A binder for this site has to satisfy two kinds of chemistry at once: the exposed backbone of a β-strand, which needs hydrogen-bond partners, and a neighbouring helical face whose nonpolar side chains are bordered by charged ones. The target was a DUF3467 domain-containing protein from Burkholderiales, and the starting design was an 85-residue minibinder. All structures and outcomes here were computed, and none was tested by experiment.

Target sequence: MDSNDKNDSKQGSATVKRKAAAKPETAPATGAQPAAGPEAASVPLRPNWDDSALQSAYANVCNVVGSREEIALLFGTNQAWQTDASGQVDLDVKLSHRIVLTPYTAKRLAQMLVQGVREYEQRFGEIKLA

Starting binder sequence: NDSLEEIEKELEGMVEEINKAEEAGVPVALHLEIDEEDGEYEFSLLIIVLGPKSEEERLEALLVIAKAILIFVEFMEKFFDAIDQ

The two are predicted to dock like this:
Amino acid sequence: MDSNDKNDSKQGSATVKRKAAAKPETAPATGAQPAAGPEAASVPLRPNWDDSALQSAYANVCNVVGSREEIALLFGTNQAWQTDASGQVDLDVKLSHRIVLTPYTAKRLAQMLVQGVREYEQRFGEIKLA
Amino acid sequence: NDSLEEIEKELEGMVEEINKAEEAGVPVALHLEIDEEDGEYEFSLLIIVLGPKSEEERLEALLVIAKAILIFVEFMEKFFDAIDQ
């Protein structure tokens, strides 16, 4: 048996063929990188989106796993939710997607999410959490 | 000093955000885990969306999730910087 994933020591039963197909050579398809300097706000940024390989998936679980070198987003769906007699919660999750980010990219993603909520609040009023 | 004490403050902030989500009934569950083995550290933030809710409740969940992720990433950054010194 296998799947003691936390140790990095064993991946269980799966043959990881998608890992071998990792695409480190895929350059960004857009050419809009040059305008990142202090004048980026004065230069229009117009991304050209190519969604020909876009996939859609539903997920209601995300495990954000970080180490020194990488931050991975593990997406899936929760299959069952159980609390045993000791009060321990057992959650069965079926993972479907793993996206690996550099820490820099992960930080920018988090910042973009926070900024998006702030812009919503400016437009529609504050969101109260309590 | 800004090393270990600052890291502790960031962790306390993350715990506080999690506590706020539970108290407000926001439709999200957050779980933080830190594992260490042979000097290697792995951090895990588990986010579970608890099903469809009103538009307002979903927006509240997004705010909690966004803040939690940002704090989590910044905590990891500072943690690894501190142990590298």

In the starting model, the binder's second strand paired with the target, with Phe43, Leu45, Ile47 and Val49 making backbone hydrogen bonds to target Gly66, Val64, Cys62 and Asn60. The binder's second helix ran from target Tyr120 and Ile127, past Val114 and Ala110, to Ser67 and Arg68. Each mutant was built on and compared with the best design so far, called the working design.

I48V left predicted binding about where it was. On the pairing strand, binder Ile48 had rested against target Val61 and Leu91, while the shorter valine reached only Val61. The Leu91 contact therefore seemed to contribute little. The working design kept isoleucine.

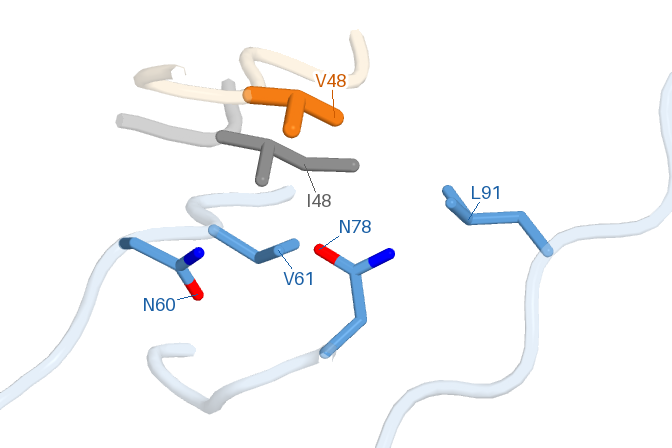
I48V near target Asn60, Val61 and Leu91, with the old side chain in gray (overlaid on the new pose), the new one in orange and target residues in blue. Throughout, dashed lines are the polar contacts of just the one model drawn; the text follows the consensus of the predictions, so the two can differ.

Together, E37I, K67T and F80D strongly disfavored predicted binding and were dropped. Binder Glu37, on the first strand, had made no steady contact. On the second helix, Lys67 had grazed target Val114 and Leu129, and Phe80 had lain against target Ser67 and Arg68. The mutant could not be placed reliably, so its contacts were unknown. Trading an aromatic ring for a small carboxylate was a plausible cause, but the substitutions were not separated.

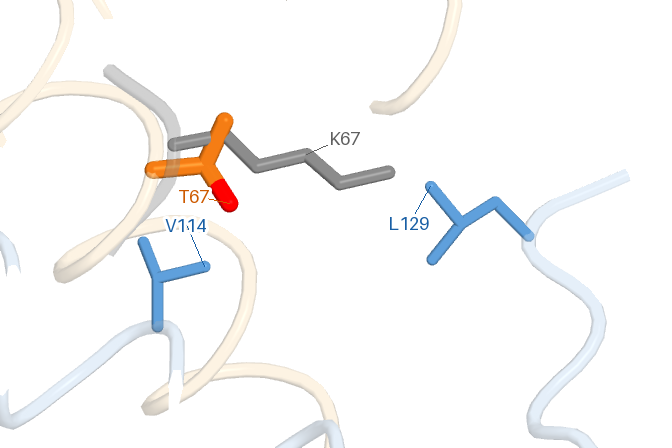
K67T beside target Val114 and Leu129, with the mutant overlaid on the earlier pose.

The predicted outcome of I48Y with L70I was a loss, and neither was kept. Binder Ile48 had met target Val61 and Leu91, and Leu70 had covered Ala110 and Val114 on the target helix. No dependable pose emerged for the mutant. Tyrosine may have been too bulky for a position that accepted valine, or β-branched isoleucine may have suited the helix less well than leucine.

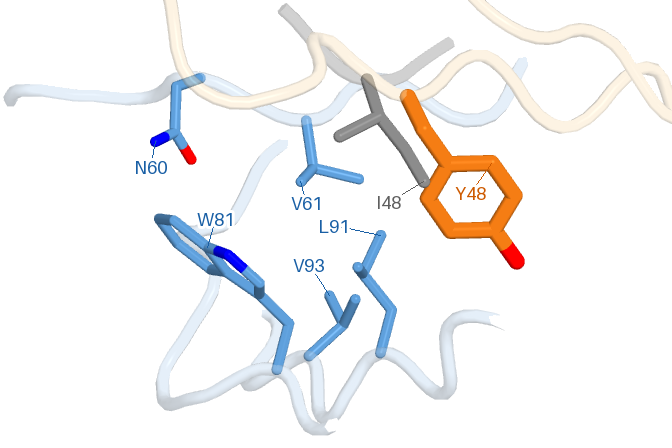
I48Y among target Asn60, Val61, Trp81, Leu91 and Val93.

Predicted binding by the E42R, L63S and K67E mutant surpassed that of the working design, and all three substitutions were carried forward. On the binder strand, Arg42 lay against target Val65 as glutamate had. On the helix, Ser63 only brushed target Val117, where leucine had packed. Binder Glu67 lightly touched target Val114 and Arg118, whereas lysine had grazed Val114 and Leu129. Placing a negative charge near Arg118 may have helped, but no salt bridge appeared there, and the contacts did not clearly explain the gain.

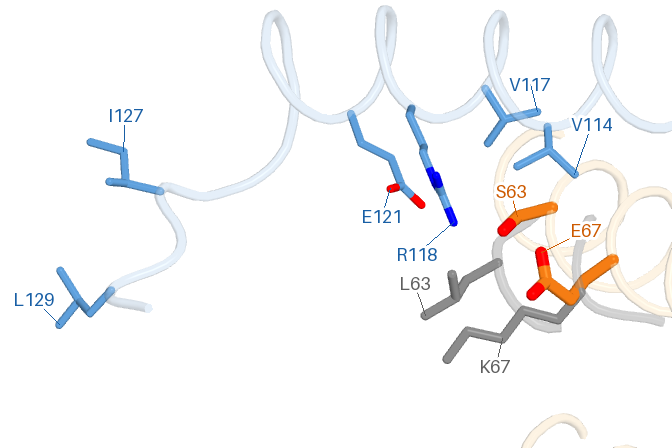
K67E and L63S facing target Val114, Val117, Arg118 and Glu121.

On the binder's second strand, Y41T weakened modelled binding and was rejected. Both side chains made only glancing contact with target Gly66 and Ser67, but the binder shifted and its Met76 lost contact with target Ser67. The tyrosine ring may have supported this end of the interface indirectly.

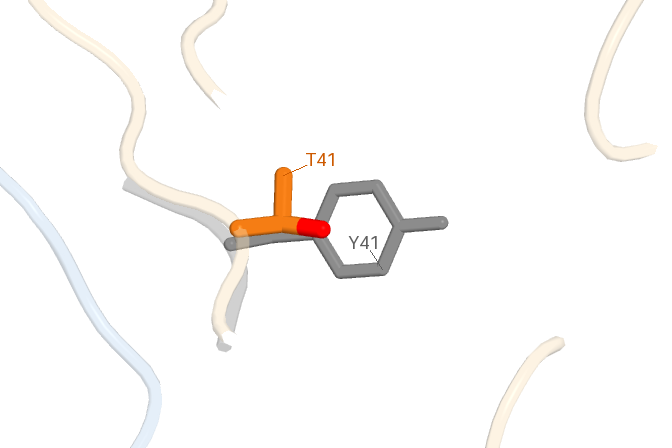
Y41T, with the old binder overlaid on the new pose and no target residue close enough to draw.

The combination of A66L, F72Y and I83A severely impaired predicted binding and was discarded. Along the binder's second helix, Ala66 had fitted against target Leu113 and Val114, Phe72 had met target Val64, and Ile83 had skimmed target Arg68. The mutant had no trustworthy placement. Leucine could have crowded the closely apposed helices, or the tyrosine hydroxyl could have been buried without a partner, but neither explanation was tested alone.

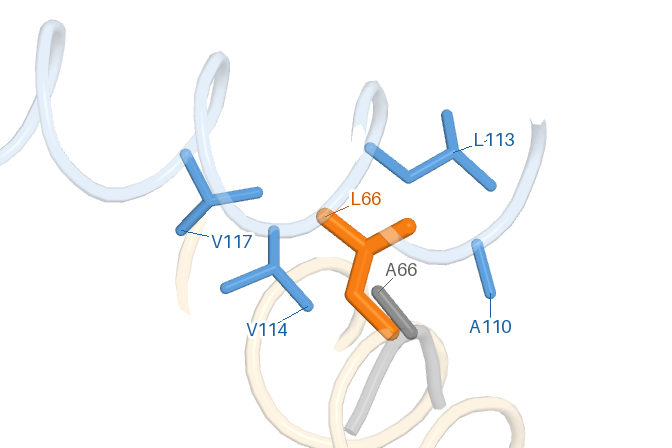
A66L near target Ala110, Leu113, Val114 and Val117, with the mutant overlaid on the earlier pose.

S63K, within the binder's contact helix, favored predicted binding and entered the working design. Serine had scarcely reached target Val117. In a shifted pose, lysine packed against target Val117 and Glu121 and formed a salt bridge with the latter. Lysine appeared to suit this boundary because its methylene groups could cover nonpolar surface while its amine reached the acid beyond.

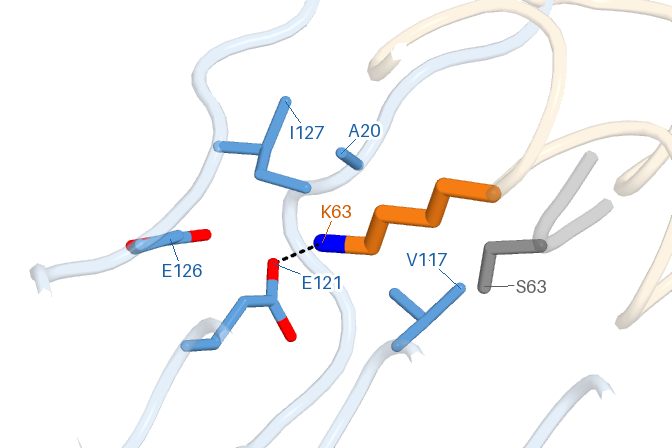
S63K near target Val117, Glu121, Glu126 and Ile127, with the old binder overlaid on the new pose.

For H31N, R42E and V64L together, the computed outcome was a loss, so the working design stood. On the binder's first strand, Asn31 lacked the hydrogen bond that histidine had made to the backbone of target Ser13. Binder Glu42 packed against target Val65, which arginine had only grazed in the working pose. The binder moved, and target Leu129 lost its contacts with both binder Val26 and binder position 64, despite the larger leucine there. Either the missing hydrogen bond or the poorer cover of Leu129 could have been responsible.

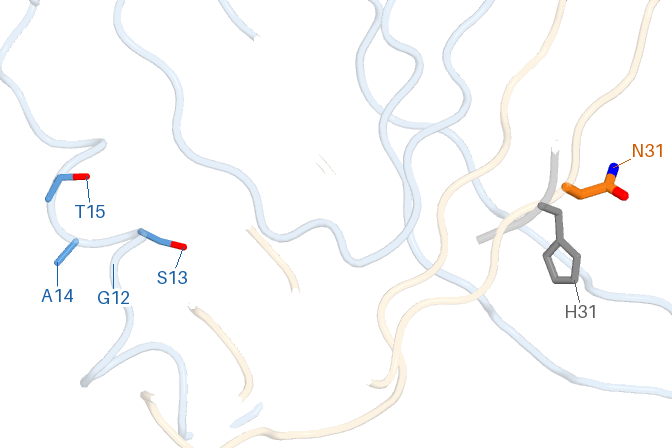
H31N beside target Gly12, Ser13, Ala14 and Thr15.

Predicted binding by the F80S mutant trailed far behind that of the working design, and phenylalanine stayed. Near the end of the binder's second helix, its ring had rested on target Ser67 and Arg68, whereas serine yielded no reliable complex. This single substitution suggested that a broad side chain was needed there, and it fitted the earlier loss in the mutant containing F80D.

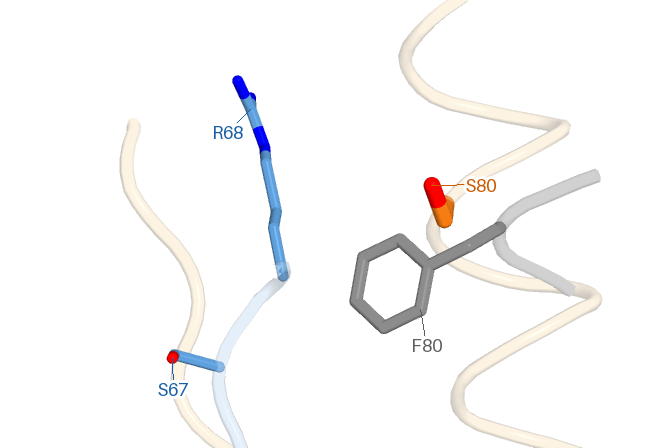
F80S beside target Ser67 and Arg68.

Early in the binder's second helix, E60T left modelled binding essentially as it was and was not adopted. Glutamate had lain along target Ile127, Lys128 and Leu129. Threonine retained only the Leu129 packing but added a hydrogen bond to the Lys128 backbone, while the pose shifted and binder Val26 parted from Leu129. The new bond and the lost packing may have cancelled.

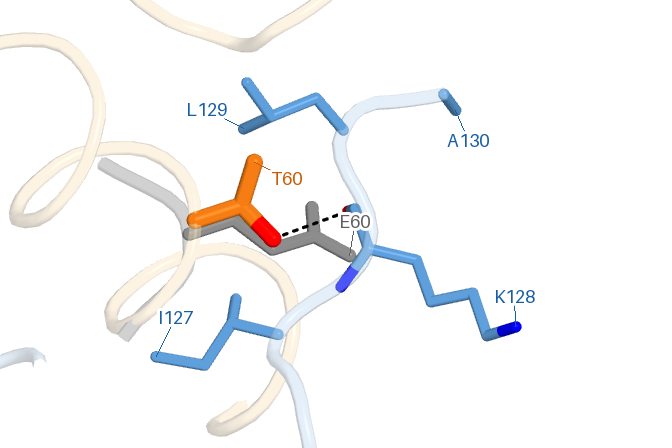
E60T alongside target Ile127, Lys128, Leu129 and Ala130.

I69L improved predicted binding and was carried forward. In the middle of the binder's second helix, isoleucine had contacted target Ala110. Leucine reached target Val64 as well, spanning the target's helix and strand. As the pose adjusted, binder Val73 gained contact with target Ala106, and binder Glu60 lost contact with target Lys128. Since the two side chains are the same size, the benefit probably came from shape, perhaps aided by leucine's greater preference for helices.

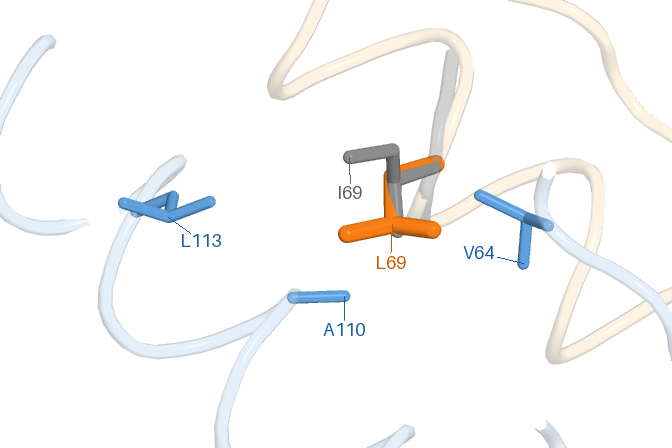
I69L among target Val64, Ala110 and Leu113.

Within the binding region, K63Q strongly disfavored computed binding, and lysine was retained. Binder Lys63 had by then been touching target Val117, Glu121, Ile127 and Leu129, with a salt bridge to Glu121 and a hydrogen bond to the Ile127 backbone. Glutamine kept only the Val117 contact. The binder also shifted, separating its Val26 from target Leu129 and its Val73 from target Ala106. Taken with S63K, this suggested that polarity alone could not replace lysine's reach and positive charge.

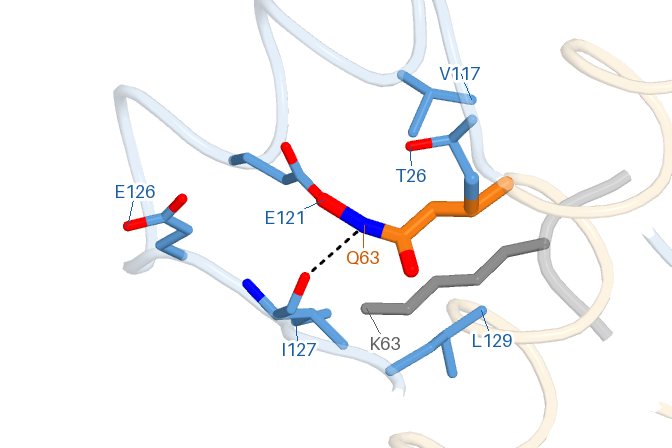
K63Q near target Val117, Glu121, Ile127 and Leu129.

The predicted result of E67L, F72W and M76Q was a large loss, and none was kept. On the binder helix, Leu67 packed against target Val114, which glutamate had only brushed, and Trp72 met target Val64 as phenylalanine had. Binder Met76 had covered target Gly66, Ser67 and Ile71, whereas glutamine packed only against Gly66 and hydrogen-bonded to the Ser67 backbone. In the altered pose, binder Glu77 gained packing against target Lys107, but binder Ile47 and Val73 lost theirs against target Cys62 and Ile71, respectively. A larger ring and a polar amide may have disturbed this nonpolar seam, though no single substitution could be blamed.

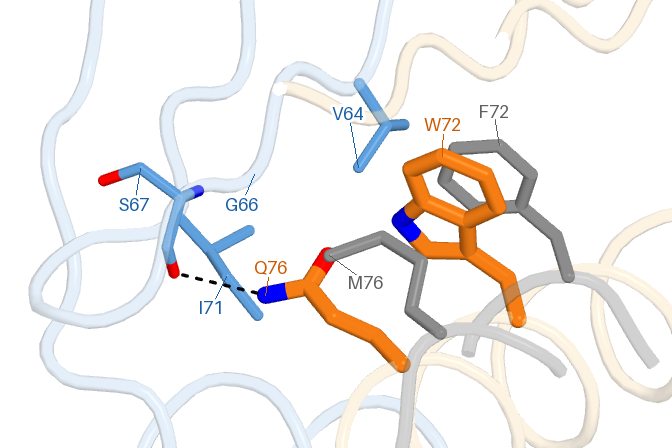
M76Q and F72W facing target Val64, Gly66, Ser67 and Ile71.

Modelled binding by the A21F and E60Q mutant exceeded that of the working design, which it replaced. On the binder's first helix, Ala21 had made no steady contact, while phenylalanine reached target Leu129. Binder Gln60 preserved glutamate's packing against target Ile127 and Leu129 and added a hydrogen bond to the Lys128 backbone. Binder Leu70 also gained contact with target Gln111. Unlike threonine earlier, glutamine made its bond without giving up Ile127, but the gain could equally have come from the new ring covering Leu129.

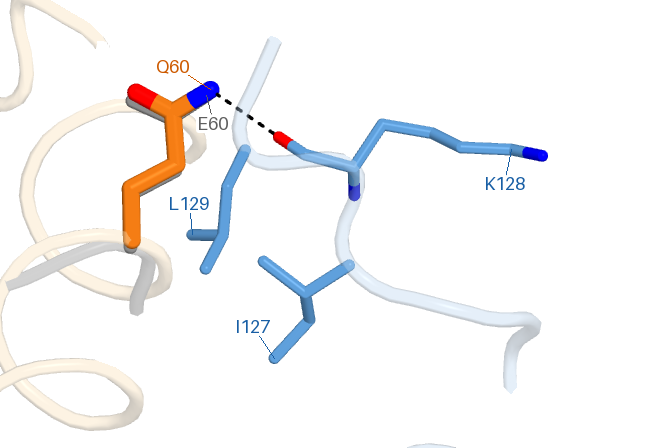
E60Q alongside target Ile127, Lys128 and Leu129.

In a binder loop, P27R greatly weakened predicted binding and was rejected. Proline had made no steady target contact, and arginine only grazed target Val89. Elsewhere, binder Ile48, Leu70 and Val73 lost contact with target Val61, Gln111 and Ile71, respectively. These scattered losses suggested that proline's rigid backbone had helped to position the binding surface.

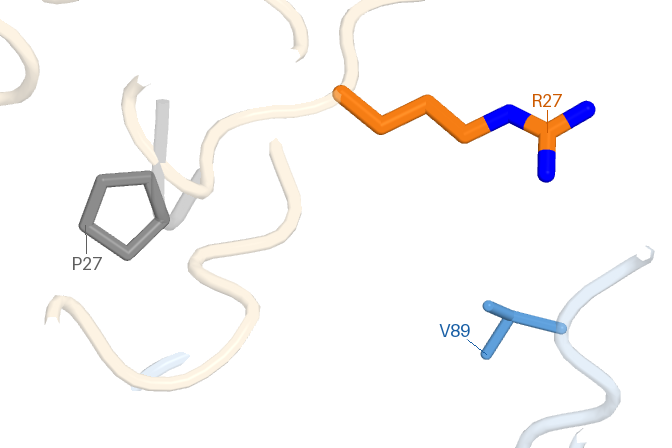
P27R near target Val89, with the old binder overlaid on the new pose.

D2L did not appreciably move predicted binding and was not adopted. Neither aspartate nor leucine made steady target contact from the binder's amino terminus, which probably explained why so different a side chain mattered so little.

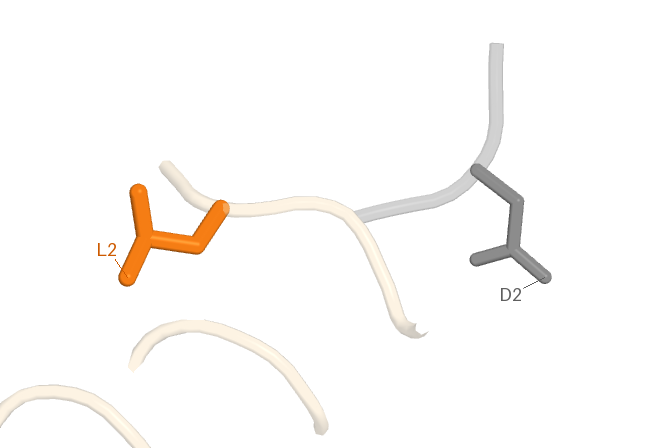
D2L, with the old binder overlaid on the new pose and no target residue close enough to draw.

At the edge of the binding region, E55K had a roughly neutral influence on computed binding, and glutamate stayed. Both side chains merely skimmed target Tyr120 from the start of the binder's second helix. Binder Leu70 lost its contact with target Gln111, apparently at little cost.

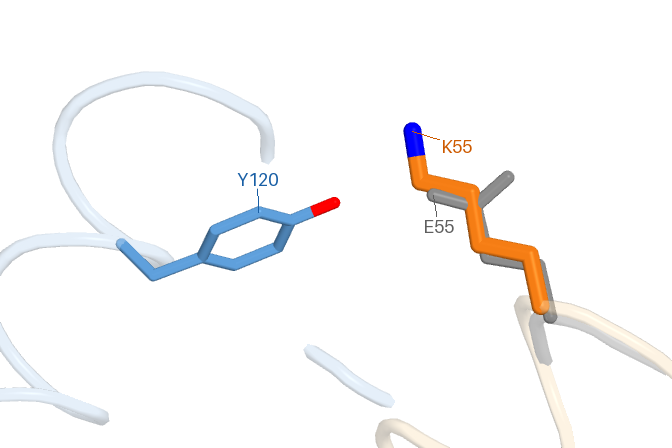
E55K beside target Tyr120.

The best design overall was the one produced by A21F and E60Q, which also carried E42R, L63K (by way of serine), K67E and I69L. Its predicted binding was far better than that of the starting design, and its interface was modelled with confidence.

Final binder sequence: NDSLEEIEKELEGMVEEINKFEEAGVPVALHLEIDEEDGEYRFSLLIIVLGPKSEEERLQALKVIAEALLIFVEFMEKFFDAIDQ

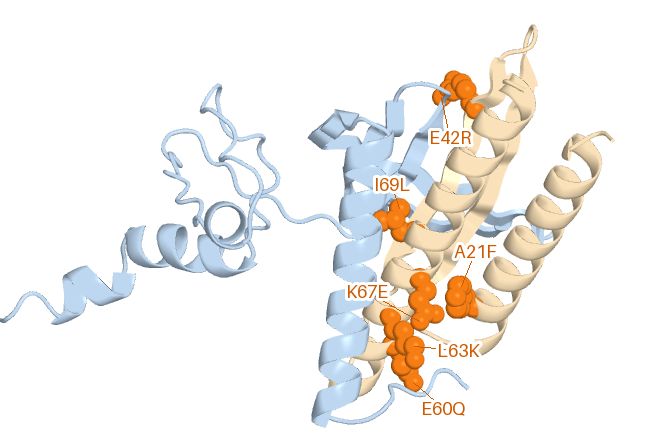
The whole final complex, with the target in pale blue, the binder in pale orange and side chains that differ from the start as orange spheres.

The predictions favored a binder that paired its strand residues 43, 45, 47 and 49 with the target backbone from Asn60 to Gly66 and laid a largely nonpolar helix alongside. The clearest side-chain preferences were lysine at binder position 63, crossing target Val117 to reach Glu121; leucine at 69, spanning target Val64 and Ala110; and phenylalanine at 80, against target Ser67 and Arg68. Either isoleucine or valine served at binder position 48. Binder Phe21 and Gln60 around the target's tail, like Arg42 and Glu67, were favored only as parts of combinations. The salt bridges from binder Glu77 and Asp84 to target Lys107 and Arg68 were present in the final model but were never probed.

The predictions disfavored small polar residues at binder position 80, neutral polar ones at 63, and the substitutions tried at Tyr41 and Pro27, even though those two residues had little or no direct contact with the target. Less certainly, since the evidence came from combined substitutions, they favored keeping binder Ala66 small, retaining binder His31, Val64, Leu70, Phe72 and Met76, and avoiding extra bulk or polar groups in the nonpolar seam between the two proteins.